Substitutions in a minibinder against S-crystallin 4-like

The target is S-crystallin 4-like from Xenia sp. Carnegie-2017.

Target sequence: MAILRFLPREHGFMPETSLEIALADGIVDQIQDCVLKVIKMWFTKSPEKEKVKQDLNDNYFPKNLSYFEKMFQKNCKGQTYFFGEKVTYADINFFCFVNGFILSGQLEVPPILANYPGLTKTYTAMLNEPKLQNYLKNRPKTDGR

Starting binder: SKKEEIKSILNFYGQWLKDLLYLYALLKRGSDDDDDDDEEEIEELMEEMMEILEKIMKMMKKILKQ

A model of the two together, with the target as the first chain:
Amino acid sequence: MAILRFLPREHGFMPETSLEIALADGIVDQIQDCVLKVIKMWFTKSPEKEKVKQDLNDNYFPKNLSYFEKMFQKNCKGQTYFFGEKVTYADINFFCFVNGFILSGQLEVPPILANYPGLTKTYTAMLNEPKLQNYLKNRPKTDGR
Amino acid sequence: SKKEEIKSILNFYGQWLKDLLYLYALLKRGSDDDDDDDEEEIEELMEEMMEILEKIMKMMKKILKQ
Repeated sequence: MAILRFLPREHGFMPETSLEIALADGIVDQIQDCVLKVIKMWFTKSPEKEKVKQDLNDNYFPKNLSYFEKMFQKNCKGQTYFFGEKVTYADINFFCFVNGFILSGQLEVPPILANYPGLTKTYTAMLNEPKLQNYLKNRPKTDGR
Repeated sequence: SKKEEIKSILNFYGQWLKDLLYLYALLKRGSDDDDDDDEEEIEELMEEMMEILEKIMKMMKKILKQ
């Protein structure tokens, strides 16, 4: 079980239905796998590291982004977030993955999302959320290795 | 050295988890009602999340050990 699902125990960012909760948990589990894959690539020694990095970029990330986009399109109800009008922990985890791991905290919409209109929509909404702006602009940035 | 690489990776992963904790807190603080502005409830949530972060950091040390 992903420990990150524990964070919405107070039901603040839960989807409405039990099916949607199960789907959100699956999305978060897969996001965590993506994070761990990046971390594992960081530990891999050259020259094998370059092969692993290329496989992540060419195969693993496109496969996972396509999965996340499919889940978005099936559940967004034509709205901004994975499960409709209200942000859930799926959206929060996805934003943190893309912004923190792909962009190393840079405040932009990355090119990797160009082929994924739903993911672009939720990411951009999170990026522009007024409540987050002071934090996102002033947080420490960690160089990924 | 390998020890320094592991420390760097743990710091990076810990920063990601800190981002999650802060985004949760900031989004909750500004939701519907004034009772979502309860600093005590938000502080308790942040403490629980920091404990979870510590457990995850220990697990990552174990996984990343050679």

All structures and binding outcomes here are computed predictions, not measurements.

Step 1. In which direction does predicted binding move for the binder variant K2R/W16F/I52Q? Upward: it improves, and this becomes the baseline. The starting binder has no reliable pose, but now F16 sits against target V35, C96, F97 and F101, a hydrophobic patch that plausibly suits a phenyl ring. Binder Q52 touches target I3, while R2 makes no lasting contact. The three substitutions cannot be credited separately.

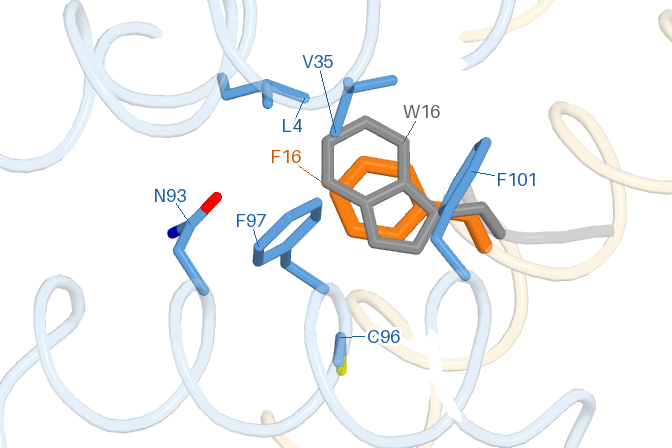
Binder W16F with target V35, C96, F97 and F101, the old side chain gray, the new one orange and the target's residues blue. The close-ups each come from a single predicted structure, whose polar contacts are dashed; the discussion ignores those that don't recur across predictions.

Step 2. If I9L/K18V is introduced, does predicted binding go down? Yes, it drops, and the baseline stays. Binder I9 rests against target I39, W42 and F43, while K18 only grazes target Y135 and P140. The variant has no reliable pose. Leucine's different branching may fit the patch poorly, but K18V could also be responsible.

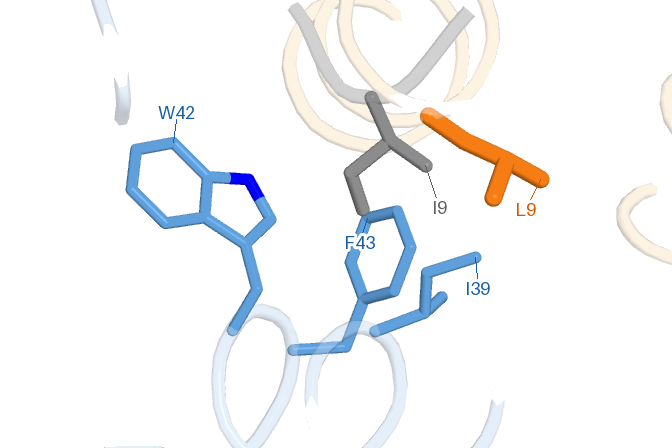
Binder I9L with target I39, W42 and F43.

Step 3. Does I6V/L21D favor binding or disfavor it? The prediction disfavors it, so the pair is dropped. In the baseline, binder I6 meets target F43 and L21 meets target L7; the variant cannot be placed with confidence. Shortening one hydrophobic side chain and putting a charge in place of another could each be costly.

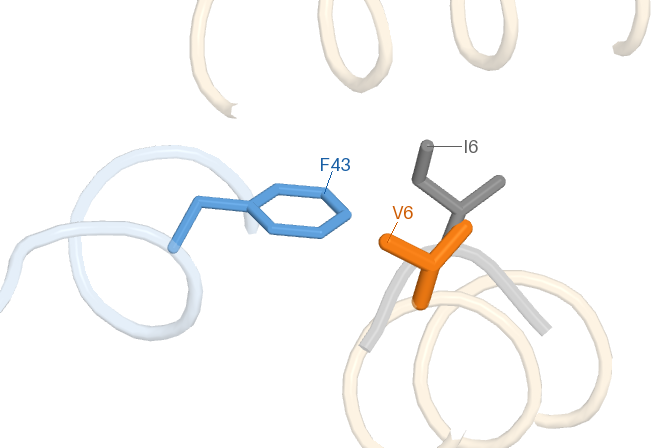
Binder I6V with target F43.

Step 4. Is Q15S/E41M expected to keep, gain or lose binding? It is likely to keep it, and the baseline stands. Binder Q15 hydrogen-bonds to target Y135, whereas the shorter serine only brushes target T142 and R145. On the binder's second helix, M41 presses against target H11, which E41 hardly reaches. Losses and gains may cancel.

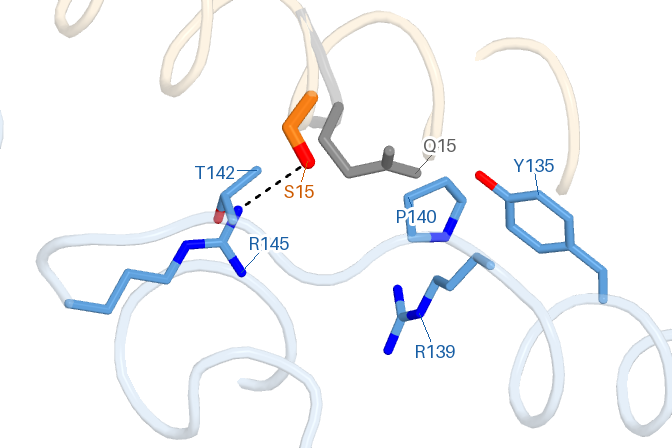
Binder Q15S with target Y135, T142 and R145.

Step 5. Is Y24F a favorable change for predicted binding? It is neutral and is not adopted. Binder Y24 hydrogen-bonds to the backbone of target H11 and G12 and lies against both and F13. Phenylalanine loses those bonds and contacts target L7, F13, Y89 and I92, suggesting that the hydroxyl is dispensable.

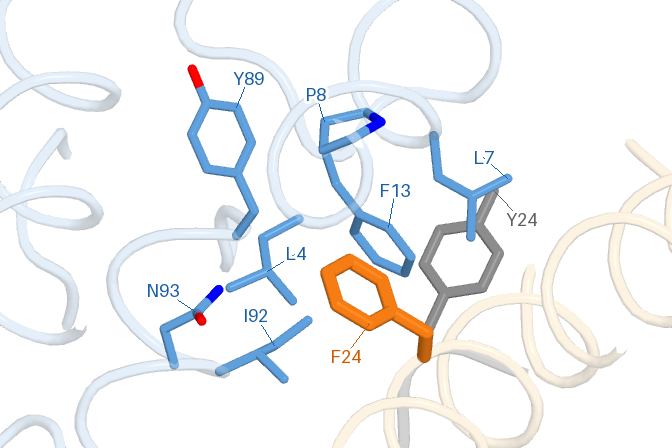
Binder Y24F with target L7, F13, Y89 and I92.

Step 6. Which way does predicted binding move with Y24F/M59L? Neither way, so the baseline is unchanged. Binder F24 again lacks tyrosine's hydrogen bonds, this time lying against target P8, H11 and F13, so F13 is the ring's constant partner. Neither methionine nor leucine at binder position 59 holds a contact here.

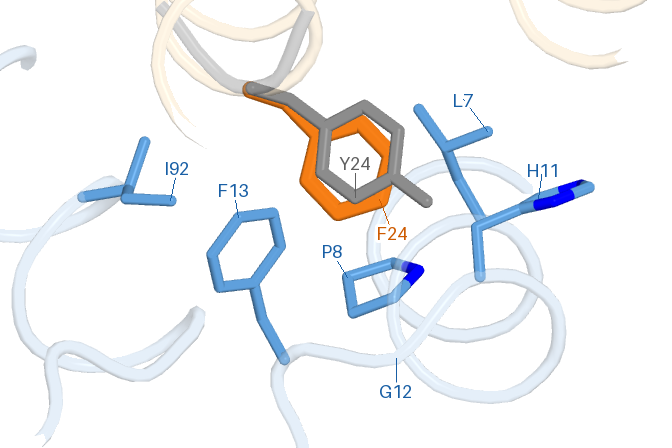
Binder Y24F with target P8, H11 and F13.

Step 7. With F12T/L20M, does predicted binding go down? No, it goes up, giving a new baseline. Binder F12 contacts target W42 and T142; the smaller threonine keeps W42 and meets F101 instead. Binder M20 retains leucine's contacts with target N93 and C96 but loses I92. Binder R2 also gains a hydrogen bond to the backbone of target F43. Less bulk at position 12 may let the first helix settle, though neither substitution is tried alone.

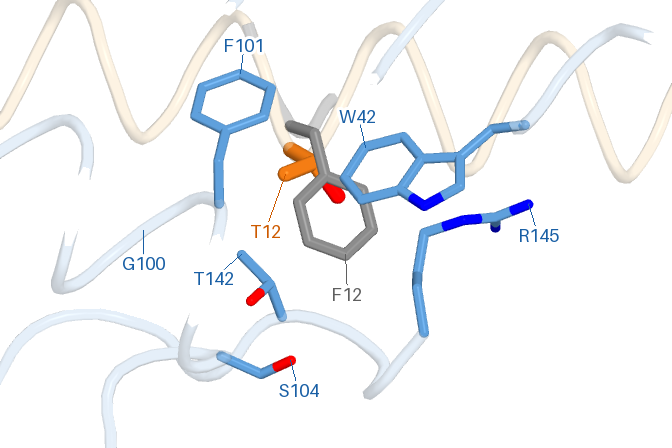
Binder F12T with target W42, F101 and T142.

Step 8. Does T12S favor or disfavor predicted binding? Neither, it seems, and threonine stays. Lacking the methyl group, binder S12 loses target F101, but it keeps W42 and hydrogen-bonds to target R145. Either small hydroxyl side chain appears to suit this spot.

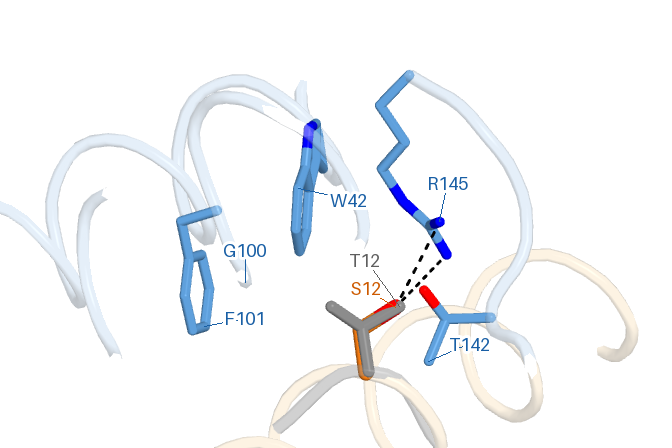
Binder T12S with target W42, F101 and R145.

Step 9. Should F16W/M60V be expected to keep, gain or lose binding? It is likely to lose binding and is set aside. Binder W16 keeps target V35, C96 and F101 but misses F97. Binder V60 still touches target F43, as methionine does, yet binder R2 and L64 no longer rest on it. Tryptophan may be too bulky, which would fit step 1, or valine too short.

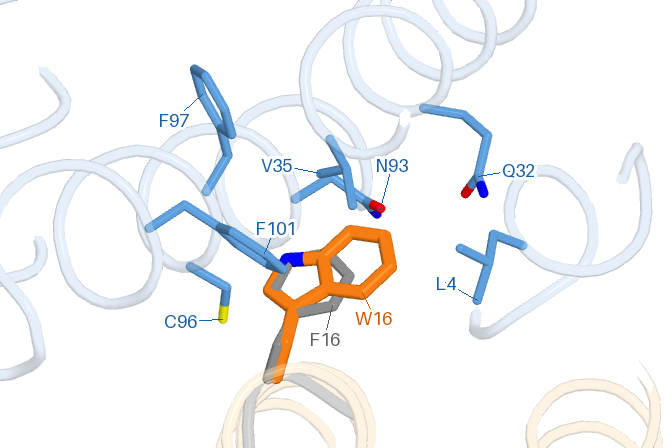
Binder F16W with target V35, C96, F97 and F101.

Step 10. Could E41K/E51F be a favorable change? No, it is predicted to be unfavorable, and the baseline holds. Binder position 41 touches target P8 with either charge, and position 51 has no stable partner before or after. The contacts do not explain the loss.

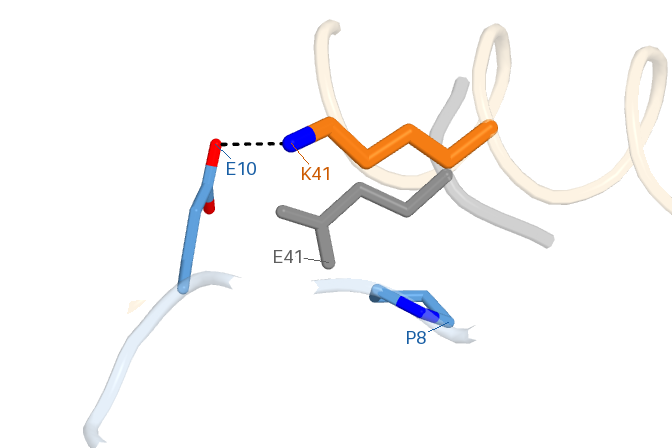
Binder E41K with target P8 and E10.

Step 11. In which direction does L23E move predicted binding? Downward: it deteriorates, so leucine stays. Binder L23 nestles against target F95, L132 and Y135. Glutamate loses F95, the pose shifts, and binder T12 leaves target W42 and F101. New contacts nearer the start of the helix do not make up for this, probably because a carboxylate is costly among these hydrophobic side chains.

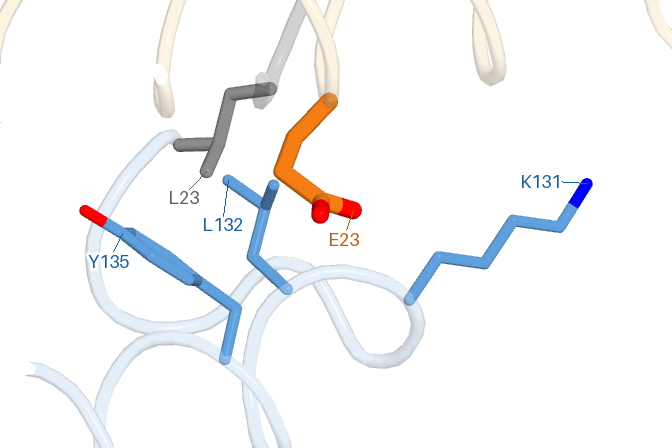
Binder L23E with target K131, L132 and Y135, the old binder laid onto the new pose.

Step 12. If S8R is introduced, does predicted binding fall? No, it rises, and R8 joins the baseline. Binder S8 scarcely reaches target D143, whereas arginine lies against target G144 and hydrogen-bonds to the backbone of R145. Binder T12 gains a hydrogen bond to the G144 backbone too. The long polar side chain seems to secure the target's C-terminal loop.

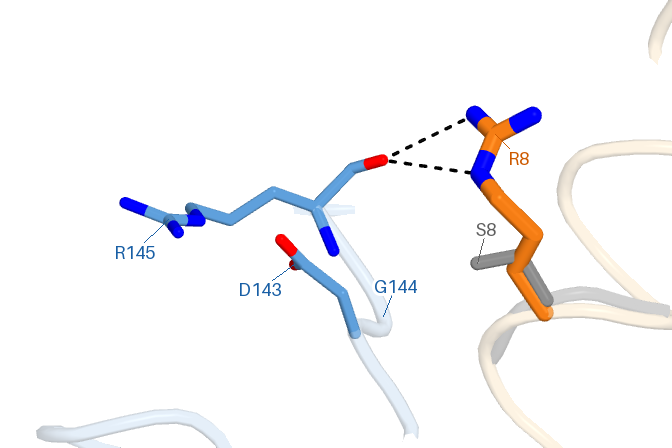
Binder S8R with target D143, G144 and R145.

Step 13. Does the prediction for E48V/L64A favor binding or disfavor it? It favors it, and both substitutions are carried forward. Binder E48 grazes target F6, while valine has no regular partner. Binder L64 rests on target F43, which alanine only skims. With contacts shrinking, the reason for the gain is unclear.

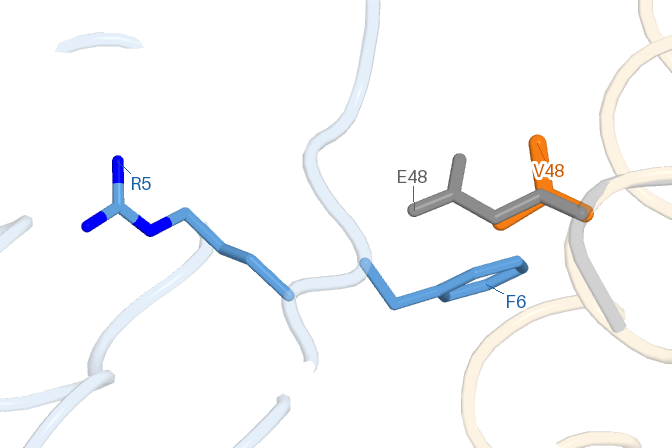
Binder E48V with target R5 and F6.

Step 14. Is L26Q/Q52L expected to keep, gain or lose binding? It is likely to lose a great deal and is discarded. Binder L26 lies against target L132 and Y135, but glutamine keeps only L132, and binder T12 loses its bond to target G144. Binder L52 touches target I3, where Q52 now has no steady partner. A polar group beside the hydrophobic patch is a plausible cause, but is not isolated.

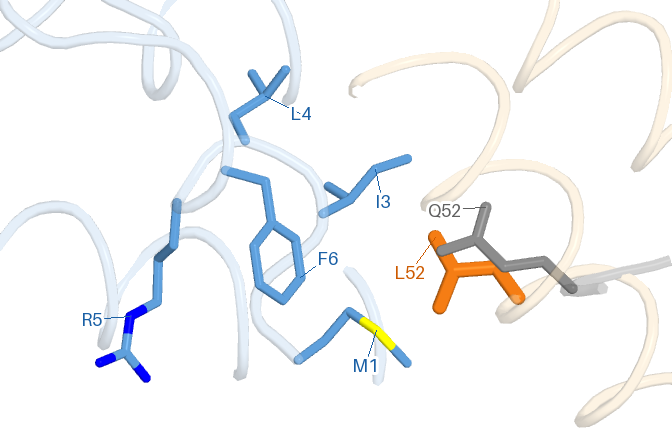
Binder Q52L with target I3, L4 and F6.

Step 15. Is Y24T favorable for predicted binding? No, it is unfavorable, and tyrosine stays. Binder Y24 now contacts just target F13; threonine keeps that and adds P8, while binder I56 loses target I39. Since phenylalanine is tolerated, the aromatic ring probably matters, though threonine's lower helix propensity may contribute.

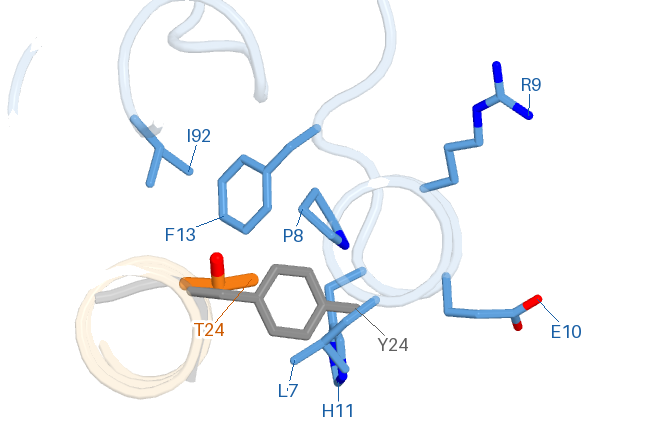
Binder Y24T with target P8 and F13.

Step 16. Which way does predicted binding go with K55R? Downward, so lysine is retained. Binder K55 has no lasting contact, and arginine, with the same charge, merely brushes target I3. Nothing in these contacts accounts for the drop.

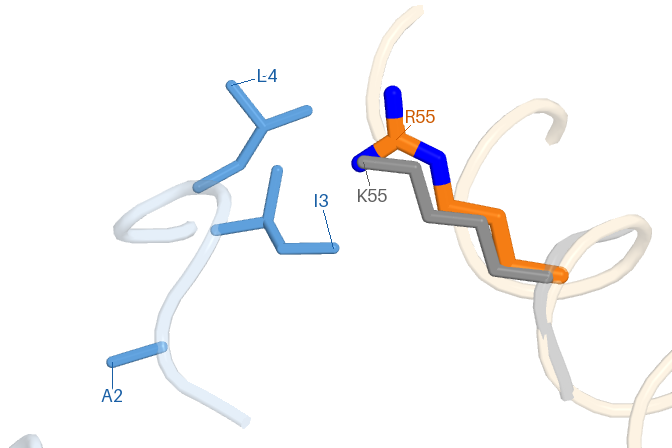
Binder K55R with target A2, I3 and L4.

Step 17. With Y22H/Y24T, does predicted binding go down? Yes, steeply, and the baseline remains. Binder positions 22 and 24 still touch target Y135 and F13, respectively, but binder T12 loses its bond to target G144 and binder D19 leaves target C96. The fall exceeds that of Y24T alone, suggesting that the smaller, more polar histidine adds to the cost.

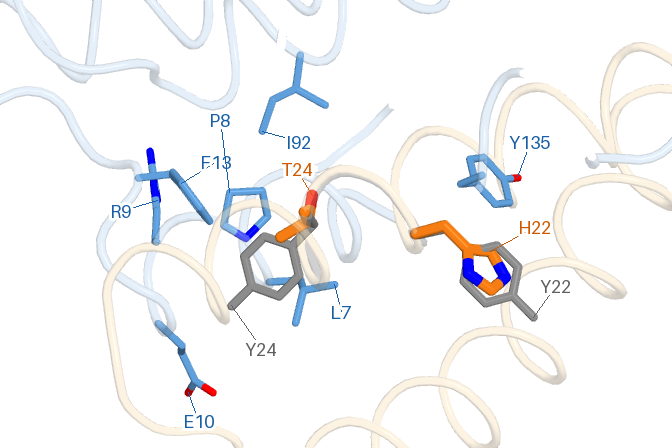
Binder Y22H/Y24T with target F13, I92 and Y135.

Step 18. Does E5L/E41L favor or disfavor predicted binding? It disfavors it and is not kept. Binder L5 touches target F43 just as glutamate does, and L41 rests on target H11, where E41 only grazes target E10. Despite added hydrophobic contact elsewhere, the variant fares worse, for reasons the contacts do not reveal.

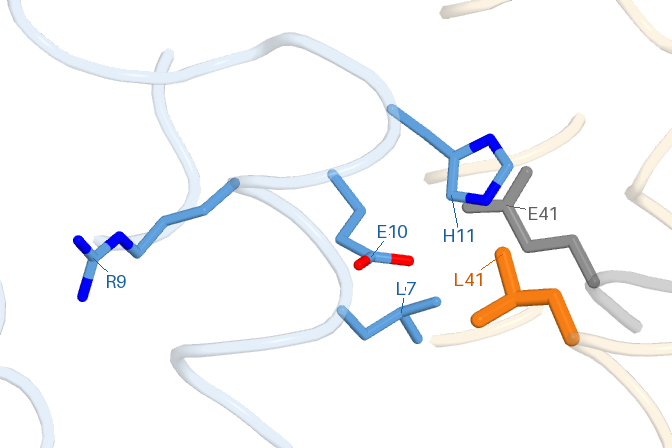
Binder E41L with target E10 and H11.

The best design is the baseline from step 13, carrying K2R/S8R/F12T/W16F/L20M/E48V/I52Q/L64A. It has a confident modelled interface and is predicted to bind far better than the start.

Final binder: SRKEEIKRILNTYGQFLKDMLYLYALLKRGSDDDDDDDEEEIEELMEVMMEQLEKIMKMMKKIAKQ

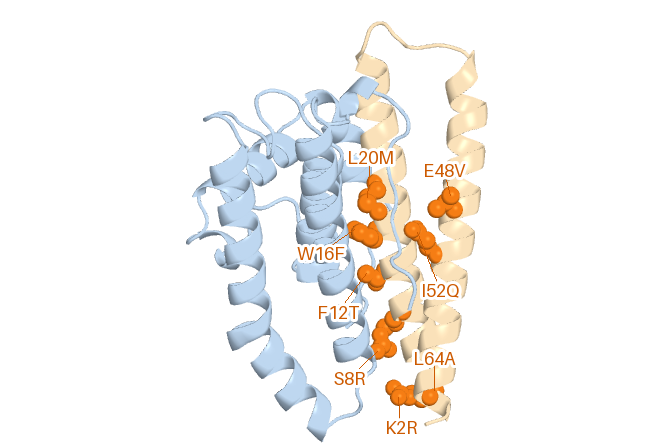
The final complex, with the target pale blue, the binder pale orange and side chains that differ from the start as orange spheres.

The predictions favor a hydrophobic face along the binder's first helix. Binder I6 and I9, backed by I56, M59, M60 and I63 on the second helix, cover the patch formed by target I39, W42 and F43. Binder F16 fits target V35, C96, F97 and F101, with M20 alongside at C96. Binder Y22, L23, L26 and L27 cover the region around target L132 and Y135, and position 24 prefers an aromatic ring against target F13.

Polar groups complete the modelled interface. The predictions favor arginine at binder position 8 and accept a small hydroxyl side chain at 12, both reaching the target's C-terminal loop. Binder Q15 and D19 hydrogen-bond to target Y135, and binder D19 and E44 form salt bridges with target R139 and R9, respectively.

The predictions argue against glutamate at binder position 23, threonine at 24 and arginine at 55. Tryptophan at 16, histidine at 22, glutamine at 26 and changes at 6, 9 or 21 are also suspect, though seen only in combinations. Extra hydrophobic contact from the second helix does not reliably improve predicted binding.